User: What is the starting design, and how does it sit on its target?

The target, a YhcH/YjgK/YiaL family protein: MICDALEHLNRYRGLHRNLDTAIDYLTAYHVAHDLSDLPLGRTEVDGGNVFINVMEADLSPDSTRLEYHKKYADLQIDLTGGEGWGYTTLPGEEAGEFTGDIGFRTSPDAVSGTLGEGRFVLFFPGELHKPGVARPGCAHVRKAVIKIRMED

The starting minibinder, 63 residues: MDRIEIERVEARGRTFYLASYSDASGIRVNALAEYDPDEVSDAEARALIREKLERNVEKARRR

A model of the two together, with the target as the first chain:
């Protein structure tokens, strides 16, 4: 997991070629446009290797339920609002079926943080995380999730 | 009907070309490329990124 300021994205080039593509796209786009201008829905940057989902989302109460992916990393940015997120290195307990590159586990322990304020969070494949956590004064966000294929 | 836009962007000493395609069916596809301006002219770079964009659109239509 990486959480940093958007202006620091280039620190993380060299980890994976598809992450480099995502970083370069966001860097160039942000010079030419406001990130808040990203259109709702799915936009392909490099086919199924790098694409962006922009959505409006109601945030959920905090819970012990975490998600994980096997193929894709998630680079997440709140365009409006500031959601809470959680992350754990503990193995957790499997909670339901894995399908569509998403699975769930429960864990009572999580490191927490926030989005907004020009911040991003990057969750790698296999990492247990919970985005979309409601905070006092923030129950709704508009967000971009950049999907970055790291596994076949 | 179809909308294509190509932009040259300077960022962190690097020269990028952003190309975007959209149509009435809701397909939105981009292409990104970096070219050395000392080796590739603006006109050549725009032709190359347009070809890359068109290949990406064709792939998206097959899915």
């Amino acid at each position: 997991m990486i959480c940093d300021a958007l202006e620091h994205l280039n620190r993380y080039r060299g980890l994976h070629r598809n992450l480099d593509t995502a970083i370069d796209y966001l860097t160039a786009y942000h010079v030419a446009h406001d990130l808040s201008d990203l259109p709702l829905g799915r936009t392909e940057v490099d086919g199924g290797n790098v694409f962006i989902n922009v959505m409006e989302a109601d945030l959920s109460p905090d819970s012990t339920r975490l998600e994980y992916h096997k193929k894709y990393a998630d680079l997440q940015i709140d365009l409006t609002g500031g959601e809470g997120w959680g992350y754990t290195t503990l193995p957790g307990e499997e909670a339901g079926e894995f399908t569509g590159d998403i699975g769930f586990r429960t864990s009572p322990d999580a490191v927490s943080g926030t989005l907004g304020e020009g911040r991003f969070v990057l969750f790698f494949p296999g990492e247990l995380h919970k985005p979309g956590v409601a905070r006092p004064g923030c129950a709704h966000v508009r967000k971009a999730v950049i999907k970055i294929r790291m596994e076949d | 009907m179809d909308r294509i836009e190509i932009e040259r962007v300077e960022a962190r000493g690097r020269t990028f070309y952003l190309a975007s395609y959209s149509d009435a069916s809701g397909i939105r596809v981009n292409a990104l490329a970096e070219y050395d301006p000392d080796e590739v002219s603006d006109a050549e770079a725009r032709a190359l990124i347009r070809e890359k964009l068109e290949r990406n659109v064709e792939k998206a239509r097959r899915r």

Expert: Every structure and effect here is computed rather than measured, drawn from a prediction model's assessment of the interface. The binder lays three strands across the target helix that carries Asp24, Tyr25 and Ala28. Its third strand also pairs, backbone to backbone, with a target strand at Glu44.

User: What does Glu7Thr do in the binder's first strand?

Expert: Predicted affinity decreases. Glu7 hydrogen-bonds to the target's His33, while threonine makes no lasting contact, probably because it is too short to reach. The starting design stays.

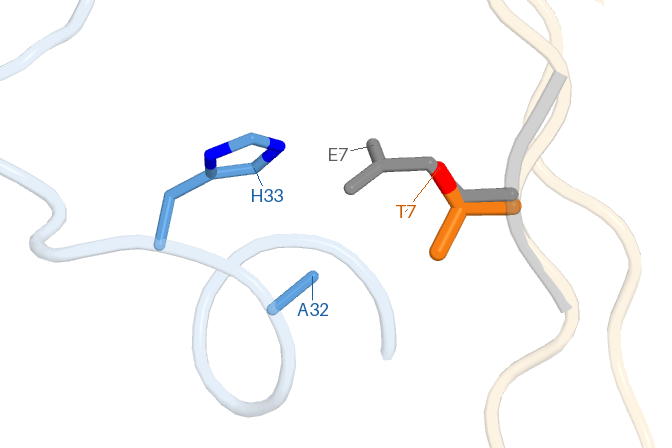
Glu7Thr near target Ala32 and His33, with the old side chain gray, the new one orange and target residues blue. Here and below, any dashes link polar atoms that lie close in one sampled model; the text counts only contacts that most of the models share.

User: And Arg12Gln, in the loop after that strand?

Expert: It is predicted to be neutral and is not kept. Arginine rests against the target's Asn10, whereas glutamine only grazes Asn10 and Thr27, so that packing seems to be worth little.

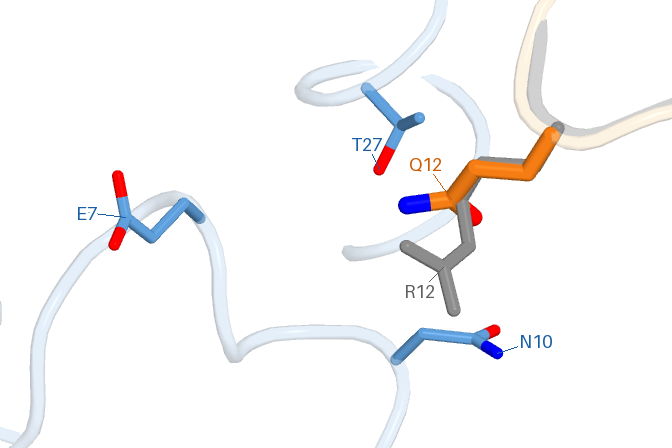
Arg12Gln near target Glu7, Asn10 and Thr27.

User: What about reversing the charge with Arg12Glu?

Expert: This design scores level with the start, which remains the reference. Glutamate trades the packing for a hydrogen bond to target Asn10, and the sign of the charge appears to matter little here.

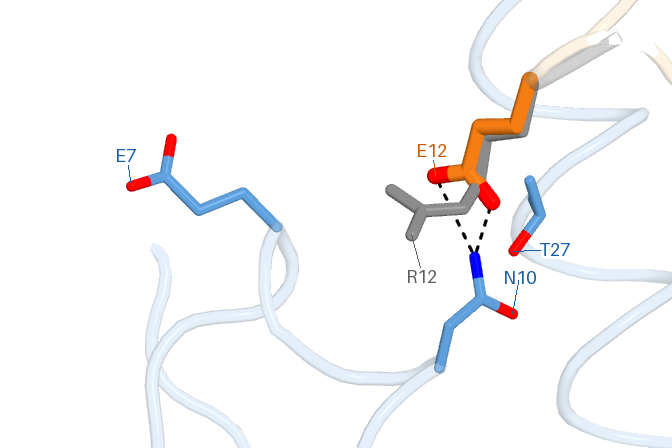
Arg12Glu beside target Glu7, Asn10 and Thr27.

User: How does Arg28Ser fare in the third strand?

Expert: It is expected to be a much weaker binder. Arg28 packs against the target's Pro39 and Thr43 and hydrogen-bonds to Thr43 and to the backbone of Leu40 and Arg42. Serine keeps the Thr43 bond and the strand pairing with Glu44 but loses the rest, presumably for lack of length. Binder Asn30 now touches Thr43, evidently without making up the difference.

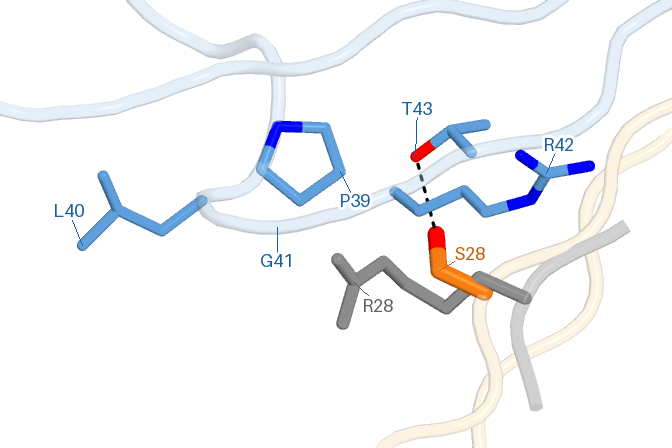
Arg28Ser with the target stretch from Pro39 to Thr43.

User: And Arg28Gln?

Expert: Predicted affinity increases, making this the best design so far, and Gln28 is carried forward. Glutamine keeps the packing and hydrogen bonds that arginine makes, so the contacts alone don't explain the gain. Possibly a shorter, neutral amide serves the same backbone groups with less flexibility to give up.

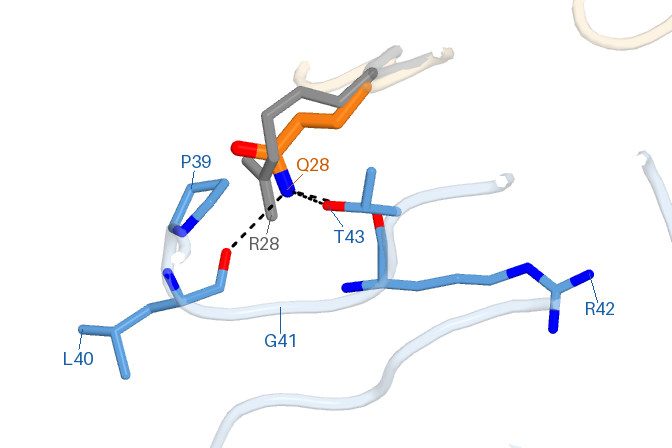
Arg28Gln with target Pro39, Leu40, Gly41, Arg42 and Thr43.

User: With Gln28 in place, what does Val9Asp do in the first strand?

Expert: It is predicted to be strongly deleterious. Val9 sits against Ala28 and Val31 on the target helix, and with aspartate the model cannot place the binder reliably. A likely reason is the cost of stripping water from a charge that has only nonpolar neighbours.

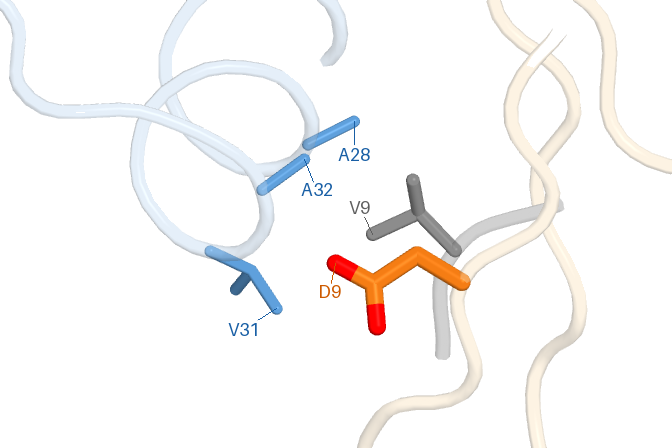
Val9Asp laid onto the earlier design's pose, near target Ala28, Val31 and Ala32.

User: What happens with Asn30Leu, in the third strand?

Expert: The design scores far below the best design so far. Asn30 packs against the target's Tyr25 and hydrogen-bonds to it. Leucine gives up that bond, keeps the pairing with Glu44 and touches Tyr25, Thr43 and Val45. Wider contact need not mean a better fit, and its bulk may crowd the spot where the strands meet.

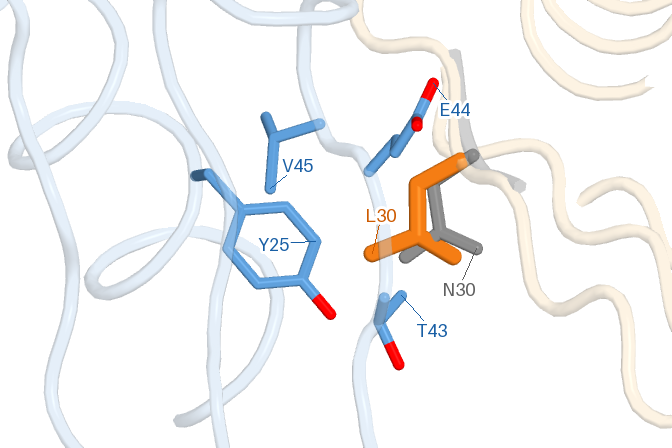
Asn30Leu among target Tyr25, Thr43, Glu44 and Val45.

User: Further along that strand, what about Leu32Val?

Expert: Predicted affinity is essentially unchanged, so Leu32 stays. Leucine lies against target Asp24 and Tyr25, while valine keeps only Tyr25, which may be enough. Nearby contacts reshuffle: for instance, binder Arg14 gains a hydrogen bond to target Asn10, and binder Gln28 loses its bond to Thr43.

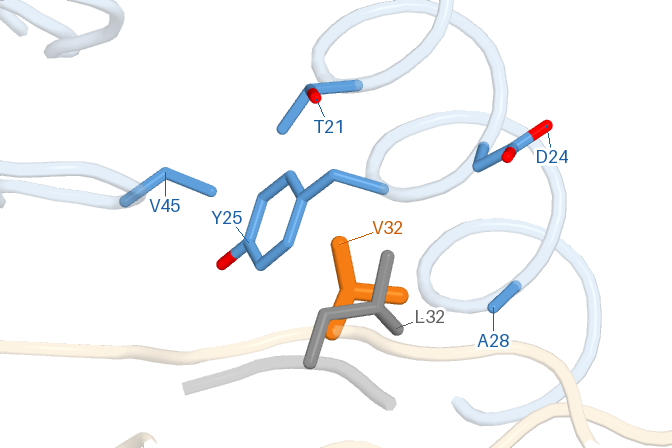
Leu32Val near target Thr21, Asp24, Tyr25, Ala28 and Val45.

User: Back in the loop, what does Arg12Thr do?

Expert: It is predicted to be neutral and is set aside. Threonine replaces arginine's packing on target Asn10 with a faint touch on Asn10 and Thr27, again suggesting an undemanding position.

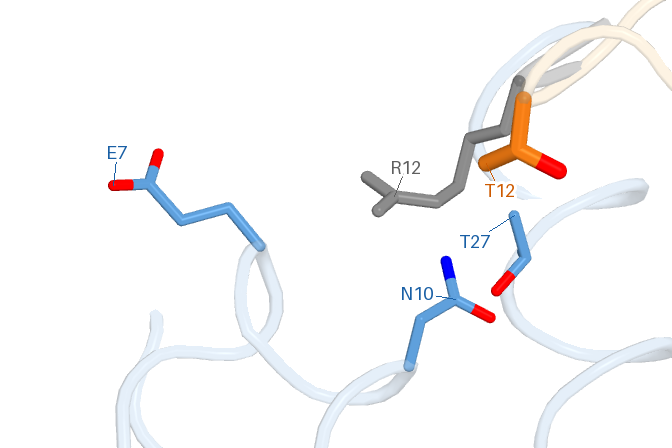
Arg12Thr near target Glu7, Asn10 and Thr27.

User: What about Ala60Phe, in the binder's helix?

Expert: Predicted affinity decreases sharply. Alanine hardly reaches the target's Glu44, and phenylalanine packs against it. Meanwhile binder Gln28 loses its bonds to the Leu40 and Arg42 backbone and its packing on Thr43. The ring may push the binder out of position, trading valuable contacts for a poor one.

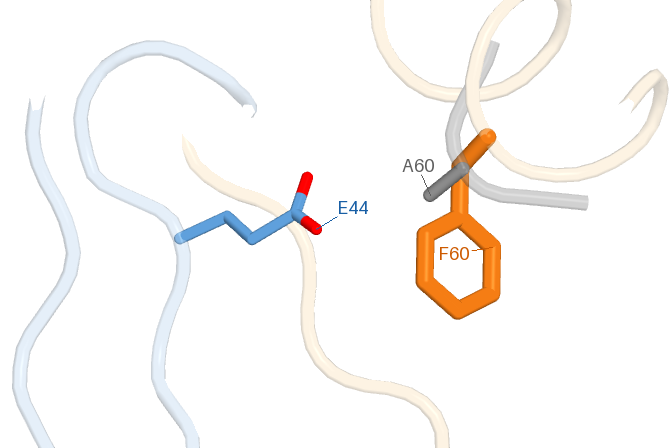
Ala60Phe beside target Glu44.

User: How does Phe16Tyr fare in the second strand?

Expert: It is expected to be a weaker binder. Phe16 lies on target Asp24 and Ala28, but tyrosine only skims them. Binder Arg14 also loses its salt bridge to Asp24 and moves away from target Arg13. The added hydroxyl may keep the ring from settling against the helix.

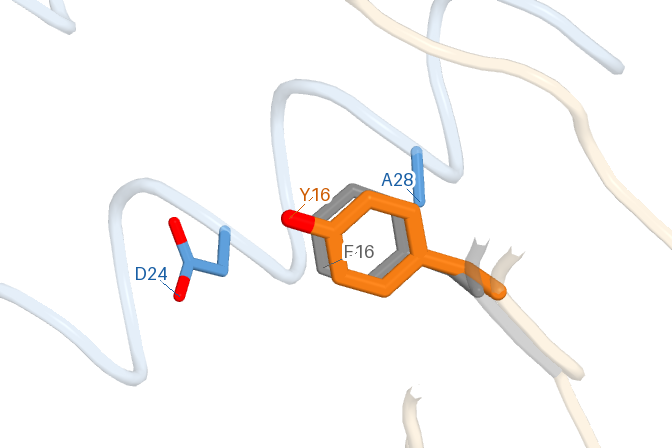
Phe16Tyr over target Asp24 and Ala28.

User: And Gln28Phe?

Expert: That scores far below the best design so far. Of glutamine's contacts, only the packing on target Pro39 survives, and even the strand pairing with Glu44 goes. Binder Glu34 also ends up near the like-charged target Asp24. A phenyl ring cannot replace the side-chain hydrogen bonds, so this site seems to need polarity as well as reach.

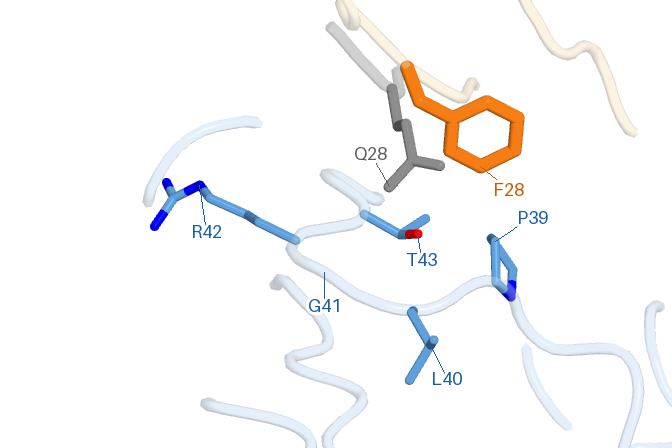
Gln28Phe with the target stretch from Pro39 to Thr43.

User: What does Arg63Phe do at the binder's C-terminus?

Expert: The mutation is predicted to be strongly deleterious. Arg63 forms a salt bridge with the target's Glu44, and phenylalanine finds no stable partner. That charge pair probably helps secure this end of the interface.

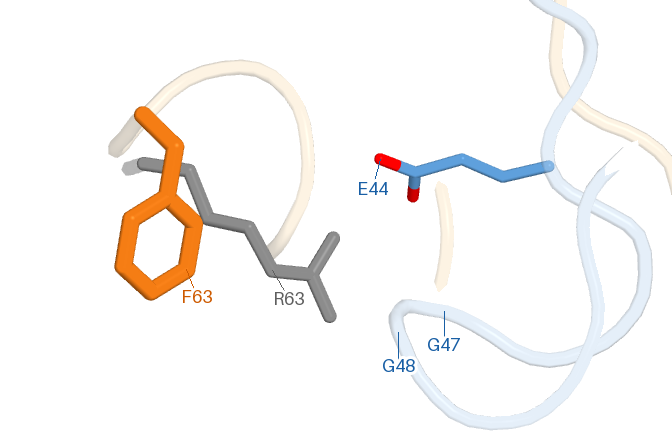
Arg63Phe near target Glu44, Gly47 and Gly48.

User: What about Leu32Phe?

Expert: Predicted affinity decreases. Phenylalanine packs on target Asp24 and Tyr25 just as leucine does, so the contacts offer no clear cause. Since valine is tolerated, the ring may simply be too large.

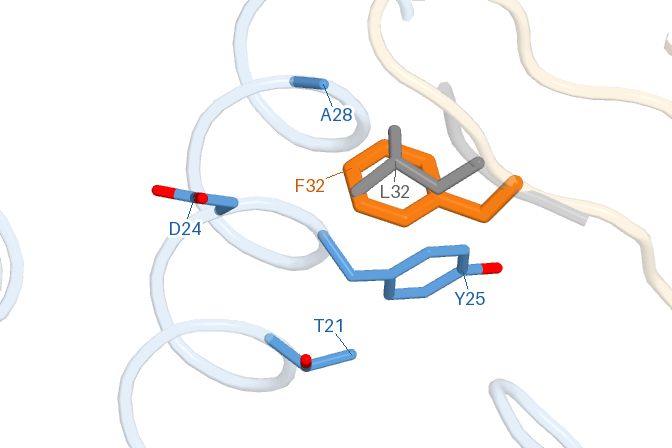
Leu32Phe near target Thr21, Asp24, Tyr25 and Ala28.

User: And Leu32Glu?

Expert: It is expected to be a far weaker binder, and no trustworthy binding arrangement emerges. Glutamate would put a negative charge where leucine meets target Asp24 and Tyr25, plausibly repelling the aspartate while giving up nonpolar packing.

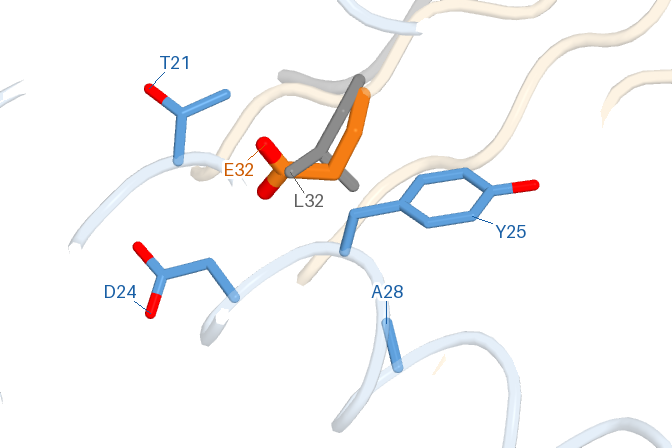
Leu32Glu with target Thr21, Asp24, Tyr25 and Ala28.

User: What happens with Val29Lys, in the third strand?

Expert: Predicted affinity decreases steeply. Valine only brushes target Glu44, while lysine forms a salt bridge with it. As with Ala60Phe, however, binder Gln28 loses its Thr43 packing and its bonds to the Leu40 and Arg42 backbone. Binder Glu34 also nears target Asp24. The new bridge appears to cost more than it brings.

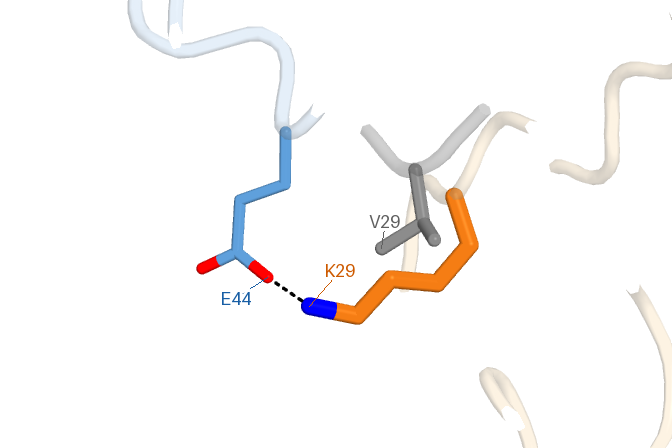
Val29Lys beside target Glu44.

User: Next door, what does Asn30Ala do?

Expert: It is predicted to be beneficial, and the design with Gln28 and Ala30 becomes the best design so far. Alanine packs on target Tyr25 and Val45 and keeps the Glu44 pairing, although the hydrogen bond to Tyr25 disappears, as does binder Gln28's bond to Thr43. Leucine also lacks the Tyr25 bond, so size probably separates the two, with a methyl group fitting where leucine crowds.

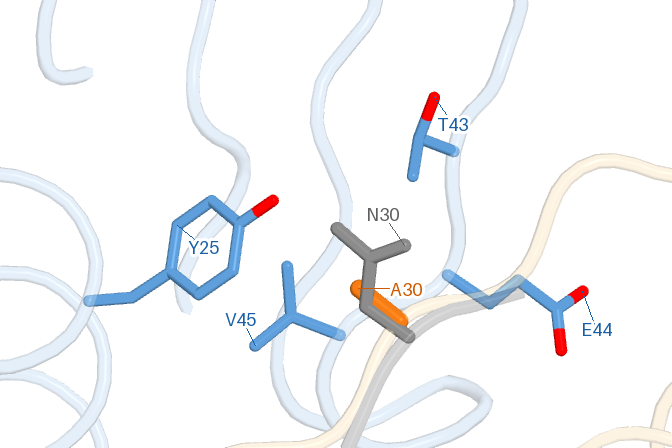
Asn30Ala among target Tyr25, Thr43, Glu44 and Val45.

User: How does Arg12Gln fare on that background?

Expert: It scores about the same as the best design so far, so Arg12 stays. Glutamine now hydrogen-bonds to target Asn10 in place of arginine's packing, apparently an even exchange.

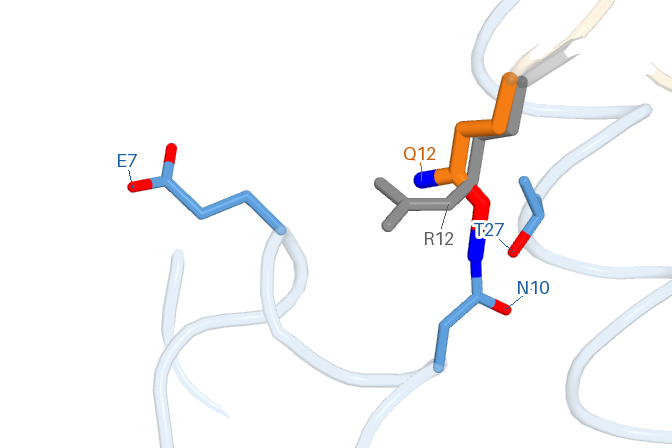
Arg12Gln beside target Glu7, Asn10 and Thr27.

User: And Glu34Ser, in the third strand?

Expert: Predicted affinity holds steady, and the mutation is not kept. Neither residue makes lasting contact with the target. Binder Arg12 gains a hydrogen bond to target Asn10 and takes over from binder Arg14 both the salt bridge to Asp24 and the proximity to target Arg13, which may explain the lack of net change.

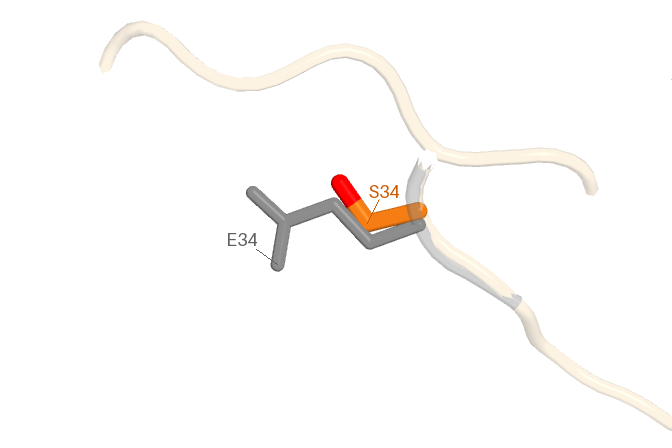
Glu34Ser, with no target residue close enough to be drawn.

User: Which design is best overall?

Expert: The one carrying Arg28Gln and Asn30Ala. It scores far above the start, and its interface is predicted with confidence.

Its sequence: MDRIEIERVEARGRTFYLASYSDASGIQVAALAEYDPDEVSDAEARALIREKLERNVEKARRR

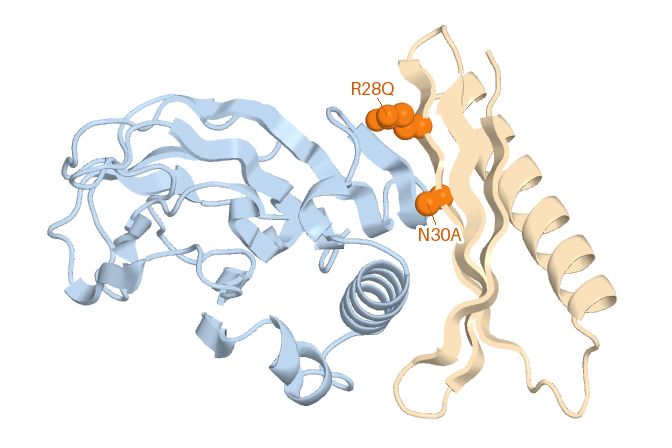
The whole final complex, target pale blue and binder pale orange, with side chains that differ from the start as orange spheres.

User: What does this target want from a binder?

Expert: The predictions favor a binder strand paired with target Glu44 through positions 28 and 30. Position 28 needs a polar side chain long enough to reach the backbone of target Leu40 and Arg42, with glutamine the best tried. Position 30 does best with a small alanine against target Tyr25 and Val45.

Over the target helix, they favor nonpolar side chains of the right size: Val9, Phe16, and leucine or valine at 32. At the edges, they favor Glu7 reaching target His33 and Arg63 pairing with target Glu44. Binder position 12 tolerates every replacement tried, and 34 accepts serine.

They disfavor acidic residues at 9 and 32, larger side chains at 16, 30 and 32, and short or aromatic ones at 28. They also disfavor reaching for target Glu44 from 29 or 60 at the expense of Gln28's hold on the target loop.